# A helical minibinder on a Bacteroidota glutaredoxin

The starting design is a 71-residue minibinder that lays two helices against a largely helical surface of its target, a glutaredoxin from Bacteroidota.

Target sequence: MKANVREIRIFYNPEIRAHRMAVAHAQSLVPYVEAYAYDKAPLNDTCWEEILKSLKVHPKELLDKSDPYYQEHLRGRDFDEEGWIHILRHNPHLIKSPIAVRGHKAVICKMPTNIHQLMDTEECQELLKEEPVEAEPLCPDWPNQ

Starting design: SKAELRAWIRYLQRVLPEWEREYQKTRRALGAADAGGSPAAPRLAADLQQLADFLVFLRGVIQRKQREANQ

Here is the predicted structure of the unmutated complex.
């Protein structure tokens, strides 16, 4: 997977306004944003392993524990990492917060502004001045203008 | 490059009215929820504040990028 510091890849639930706001914050921080609905851009096992390693949280902390599926099927259970990744991949509706990735760093966007943790102002300004990186269109619904 | 920066600014300028409409929609929903005594009113008020803060932020970002493009 190519690491591009001028790009944020964000995974989110488009039905939730706070998730859409996180995407909008990403759009203000970098010139290229790839936004994927969790249920339409399945992450493979390797991607999840890298994300979890960067986040340094137990996978169950990503899940909406108030969801009936969690309460009925997951509460009180424990799995190894492979098992938790399987749950994440097959139950994207349970993931309560957006996850944003820039380069090899991931952040949970519990608040839309948490995505700023991927950047500082000086790095953002240098990206605009220094990198002549040709990039694919960031989002299908986003004209490259 | 300056071409990329100007394209980025134009994009943000197109997005801004969309978020302004979301703010107005949420403001109307809060007014209805308050009138009806709905338990949703506190959440809508928090959402509205979050939208207001984002609009201030976004307008500032656009202005700063415009100044940068003109140097």
């Amino acid at each position: 997977m190519k690491a591009n510091v001028r790009e944020i890849r964000i995974f989110y639930n488009p039905e939730i306004r706070a998730h859409r706001m996180a995407v909008a914050h990403a759009q203000s921080l970098v010139p290229y944003v790839e936004a994927y609905a969790y249920d339409k851009a399945p992450l493979n096992d390797t991607c999840w392993e890298e994300i979890l390693k960067s986040l340094k949280v137990h996978p169950k902390e990503l899940l909406d524990k108030s969801d009936p599926y969690y309460q009925e099927h997951l509460r009180g259970r424990d799995f190894d990492e492979e098992g938790w990744i399987h749950i994440l991949r097959h139950n994207p509706h349970l993931i309560k917060s957006p996850i944003a990735v820039r380069g090899h760093k991931a952040v949970i966007c519990k608040m839309p502004t948490n995505i700023h943790q991927l950047m500082d102002t000086e790095e953002c300004q240098e990206l605009l001045k220094e990198e002549p990186v040709e990039a694919e269109p960031l989002c299908p619904d986003w004209p490259n203008q | 490059s300056k071409a990329e920066l100007r394209a980025w600014i134009r994009y943000l300028q197109r997005v801004l009215p969309e978020w302004e409409r979301e703010y107005q929609k949420t403001r109307r929903a809060l007014g209805a929820a308050d009138a009806g005594g709905s338990p949703a009113a506190p959440r809508l008020a928090a959402d509205l504040q979050q939208l207001a803060d984002f609009l201030v932020f976004l307008r500032g970002v656009i202005q700063r990028k415009q100044r940068e493009a003109n140097q």

Along the binder's first helix, Glu4, Trp8 and Tyr11 meet target Arg6 and the stretch from Gln27 to Tyr32, while Trp19 and Glu22 lie near target Arg17 and Arg20. From the second helix, Asp47 pairs with target Arg17, and Gln50, Leu51, Phe54 and Phe57 follow a track formed mainly by target Met21, Ala24, His25 and Ser28.

All structures and binding outcomes described here come from prediction, and none has been measured. Each design carries one replacement and is compared with the parent sequence, the best design up to that point.

## Beside the target helix

L12V, in the binder's first helix, is disfavored by the calculation. Leu12 only grazes target Gln27 and Ser28, and with valine the binder cannot be placed reliably. Such light contacts do not explain the result, although a β-branched side chain may suit the helix less well.

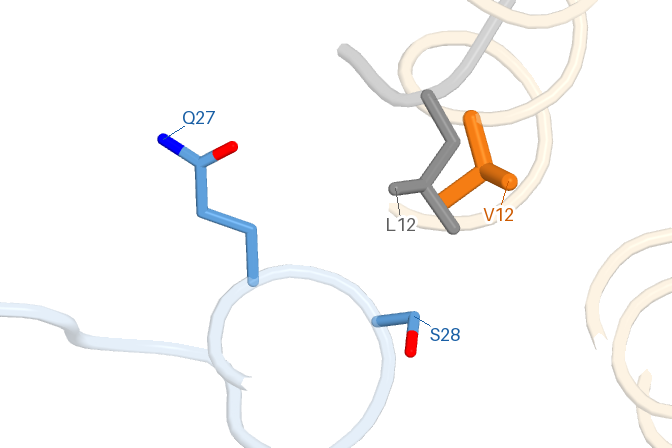
L12V beside target Gln27 and Ser28, with the old side chain in gray, the new one in orange and target residues in blue. Each close-up shows one of several predicted models, with close polar atoms joined by dashes; some don't hold up in repeat predictions, and the text doesn't count them.

With F54I, in the second helix, computed binding goes down. Phe54 rests against target Met21, Ala24 and His25, whereas the isoleucine design has no dependable pose. A broad, flat ring probably covers these neighboring helical turns in a way that a smaller, branched side chain cannot.

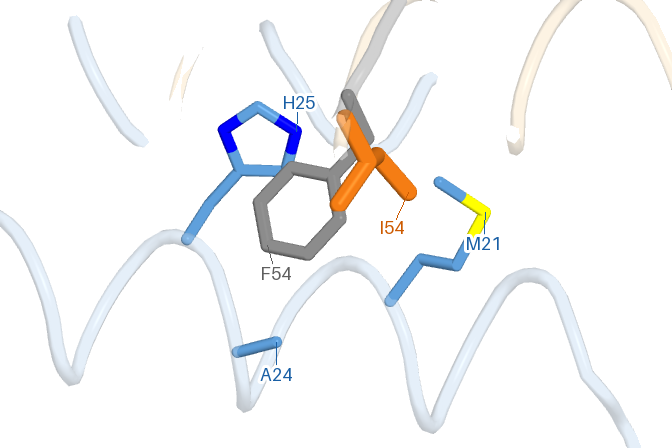
F54I, laid onto the parent's pose, with target Met21, Ala24 and His25.

## The edge near target Pro31

E4L, near the start of the first helix, is predicted to strengthen binding. Glu4 forms a salt bridge with target Arg6 and a hydrogen bond to Tyr32. Leucine exchanges these for packing against target Pro31 and Pro137, and binder Ala7 also comes to rest on Pro137. Polar bonds at an interface edge compete with water, so covering nonpolar proline rings may be worth more. This design becomes the parent sequence.

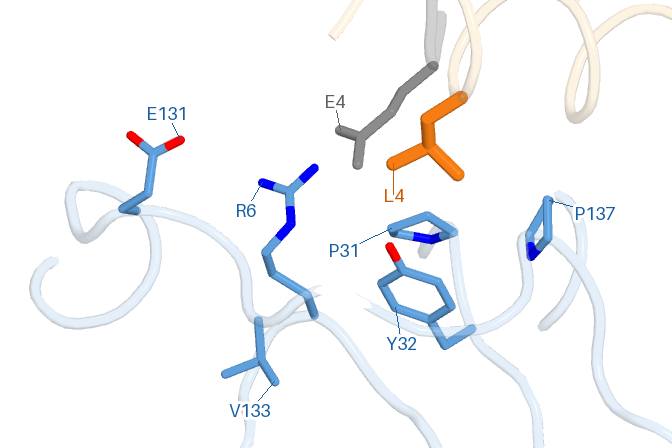
E4L among target Arg6, Pro31, Tyr32, Glu131, Val133 and Pro137.

## The face of the second helix

The modelled interface deteriorates with Q50R. Binder Gln50 lies against target Met21, but arginine only brushes Met21 and Met111, and the contact between binder Ala7 and target Pro137 disappears. The longer side chain seems to fit less closely, and its positive charge may be unwelcome near target Arg17.

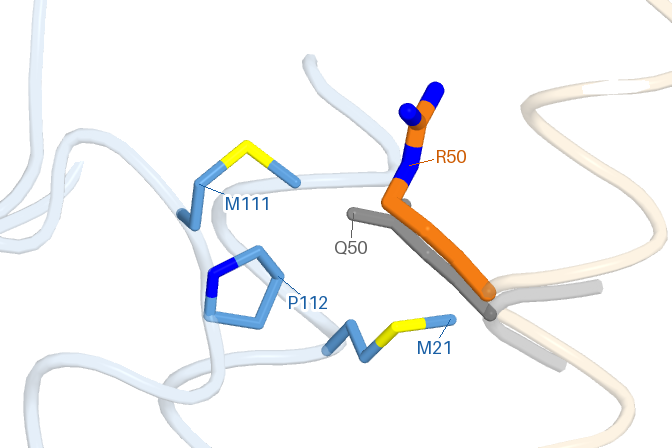
Q50R with target Met21, Met111 and Pro112.

Two turns farther along, F57N is predicted to weaken binding. In the parent sequence, Phe57 packs against target Ser28 and His116. Asparagine scarcely reaches these residues or His25, and binder Ala7 again leaves target Pro137. A short amide apparently cannot fill the space the ring occupies.

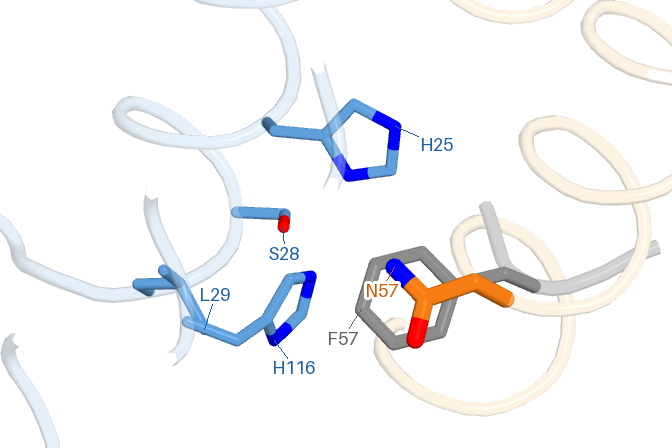
F57N with target His25, Ser28, Leu29 and His116.

## Between target Arg17 and Met21

The calculation favors L51E, in the second helix. Leu51 packs against target Met21, and glutamate preserves that contact while adding a salt bridge to target Arg17. Its methylene groups probably stand in for leucine as its carboxylate meets the positive charge. Binder Ala7 loses target Pro137 here too, which suggests that this contact is dispensable. Glu51 joins Leu4 in the parent sequence.

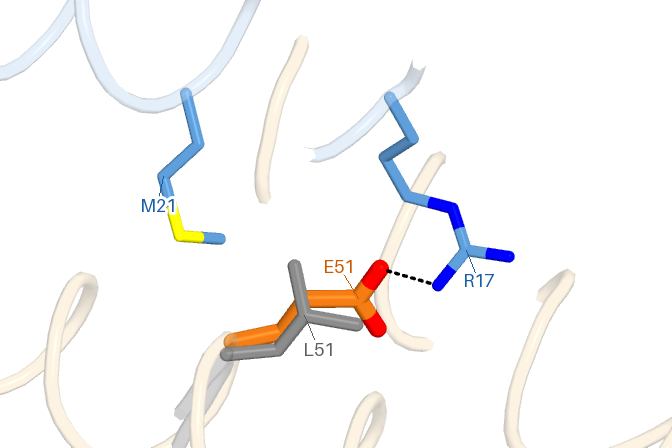
L51E beside target Arg17 and Met21.

At the same position, E51D lowers computed binding. Aspartate retains the salt bridge with target Arg17 but gives up the packing on Met21. Elsewhere, binder Trp19 loses its contact with target Arg17, while binder Val61 gains one with target Ser28. Charge alone appears insufficient, and the extra methylene of glutamate is likely what lets one side chain serve both partners.

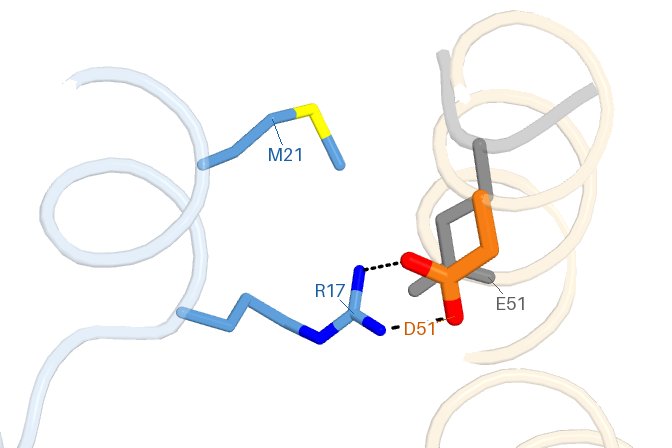
E51D beside target Arg17 and Met21.

## The loop at target Val30 and Pro31

L4Q, back in the first helix, is disfavored by the calculation. Leu4 sits on target Pro31, whereas glutamine makes only glancing contact with Tyr32. Both glutamate and glutamine thus fare worse than leucine, which points to a preference for nonpolar packing over the mere removal of a charge.

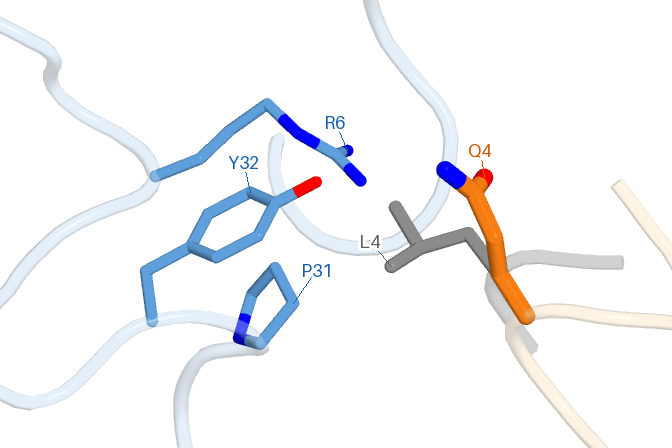
L4Q with target Arg6, Pro31 and Tyr32.

One turn along, W8A sends computed binding sharply down. Trp8 spreads over target Leu29, Val30 and Pro31 and forms a hydrogen bond to the backbone of Gln27. With alanine, the prediction finds no convincing placement for the binder. A methyl group offers neither the surface of the indole nor its NH donor, so this end of the helix probably loses an anchor.

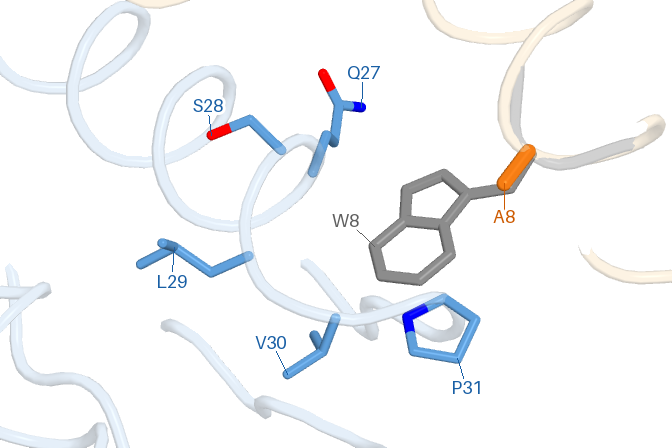
W8A, laid onto the parent's pose, with target residues Gln27 through Pro31.

## The track from target Met21 to Ser28

Q50G, in the second helix, is strongly disfavored by the calculation. Glycine retains almost none of the contact that Gln50 makes with target Met21, and binder Phe54 stops packing on that methionine as well. Glycine may also loosen the helix, which could explain why the effect reaches a residue one turn away.

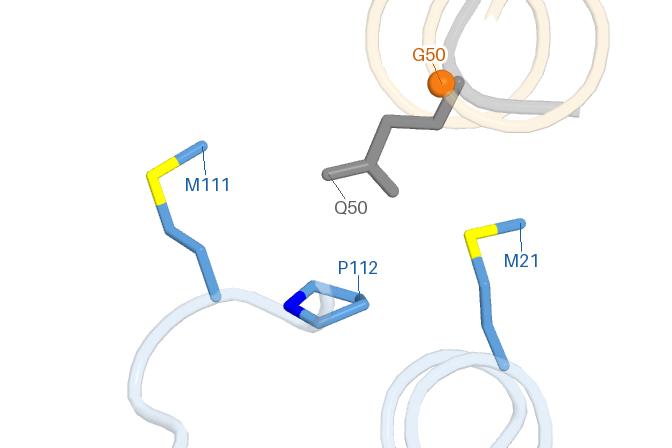
Q50G with target Met21, Met111 and Pro112.

With F57Y, on the same helix, the modelled interface improves. Phe57 in the current parent lies against target His25, Ser28 and His116. Tyrosine keeps all of this packing and adds a hydrogen bond to Ser28. The site is lined with polar side chains, so it plausibly suits a ring that can also bond to them. Tyr57 is carried forward with Leu4 and Glu51.

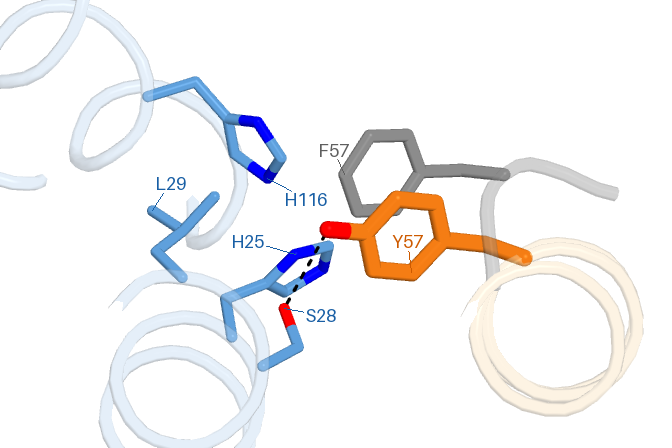
F57Y with target His25, Ser28, Leu29 and His116.

The adjacent replacement L58H is predicted to weaken binding greatly. Leu58 has only marginal contact with target Ser28, yet the histidine design yields no trustworthy pose. Direct contacts do not account for so large an effect. Leucine may help hold the binder's own helices together, a role that a polar ring would fill poorly.

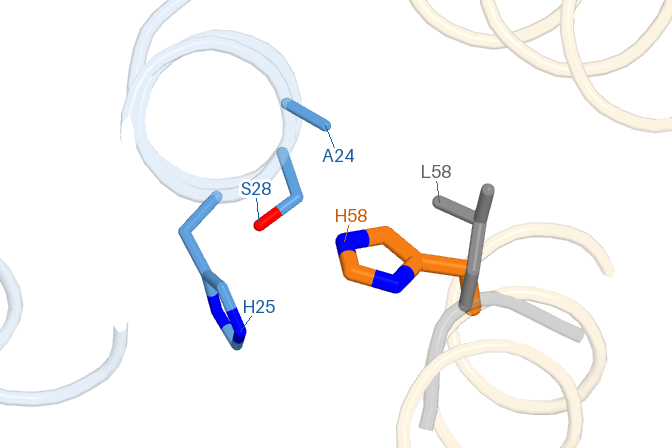
L58H, laid onto the parent's pose, with target Ala24, His25 and Ser28.

## Along the first helix and at the far end of the second

The modelled interface deteriorates markedly with W19L, in the first helix. Trp19 spans target Arg17, Arg20, Met21 and Ala24, and leucine reaches only Ala24. The second helix is affected too, as Gln50 loses its packing on target Met21 and Tyr57 its packing on target His25. The large indole therefore seems to help seat the whole binder.

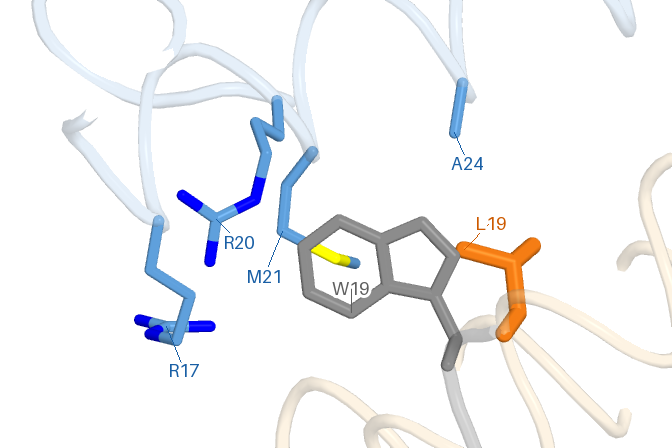
W19L with target Arg17, Arg20, Met21 and Ala24.

K65L, late in the second helix, leaves computed binding essentially unchanged. Lys65 skims target Ser28, and leucine touches target Leu128 just as lightly. Binder Val61 gains packing on target Ser28 without evident benefit. The position appears peripheral, and the parent sequence keeps its lysine.

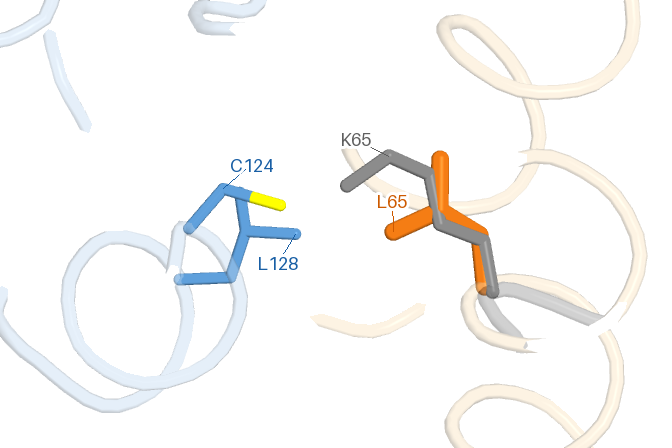
K65L, with the parent binder laid onto the new pose, near target Cys124 and Leu128.

For W19Y, in the first helix, computed binding falls steeply. Where tryptophan covers the target patch from Arg17 to Ala24, tyrosine leaves the binder's placement uncertain. Since neither leucine nor tyrosine substitutes, the site probably depends on the size and shape of the fused rings, beyond simple hydrophobic or aromatic character.

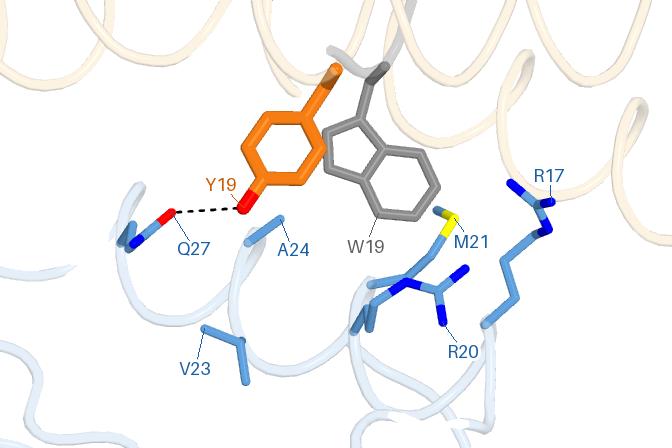
W19Y among target Arg17, Arg20, Met21, Val23, Ala24 and Gln27.

W8S, earlier in that helix, is heavily disfavored by the calculation. Serine makes only faint contact with target Gln27, losing both the backbone hydrogen bond and the packing on Leu29, Val30 and Pro31. Its hydroxyl can donate a hydrogen bond in principle, but serine, like alanine, is presumably too small to reach across the loop.

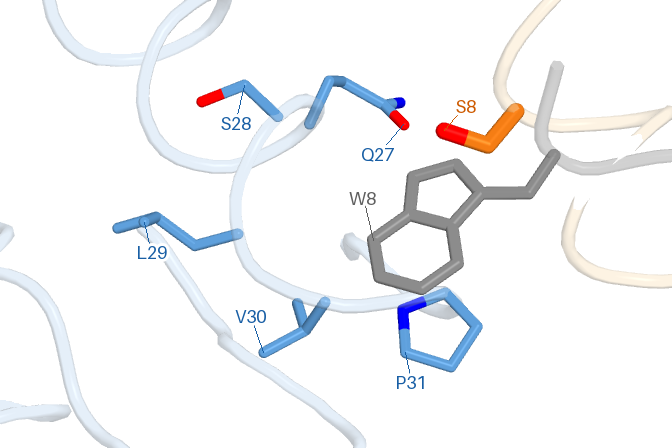
W8S with target residues Gln27 through Pro31.

## The interface as a whole

The best design overall combines E4L, L51E and F57Y. The calculation favors it over the starting design by a wide margin, and its interface is predicted with confidence.

Final design: SKALLRAWIRYLQRVLPEWEREYQKTRRALGAADAGGSPAAPRLAADLQQEADFLVYLRGVIQRKQREANQ

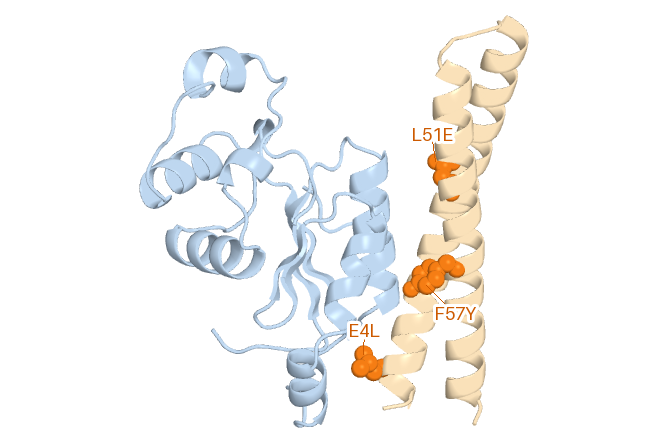
The final complex, with the target in pale blue, the binder in pale orange and the side chains changed by E4L, L51E and F57Y as orange spheres.

Against this glutaredoxin, the predictions favor a binder built around large aromatic side chains. Trp8 covers the target loop at Val30 and Pro31 and bonds to the Gln27 backbone, Trp19 spans target Arg17 to Ala24, and Phe54 lies over target Met21, Ala24 and His25. Binder position 57 does best with tyrosine, which both packs against the target histidines and bonds to Ser28.

Around these rings, the calculation prefers a nonpolar leucine at binder position 4 for target Pro31, glutamine at 50 for target Met21, and glutamate at 51, which is long enough to pack on Met21 while pairing with Arg17. Binder Glu22 and Asp47 pair with target Arg20 and Arg17, respectively, and binder Tyr11 bonds to target Gln27, although no replacement tests their importance.

The predictions argue most strongly against smaller side chains at either tryptophan, glycine at position 50 and histidine at 58. They also disfavor polar residues at 4, arginine at 50, the shorter acid at 51 and the loss of a ring at 54 or 57. Light contact is no guarantee that a position is free to vary: Lys65 tolerates leucine, but Leu12 and Leu58 are best retained.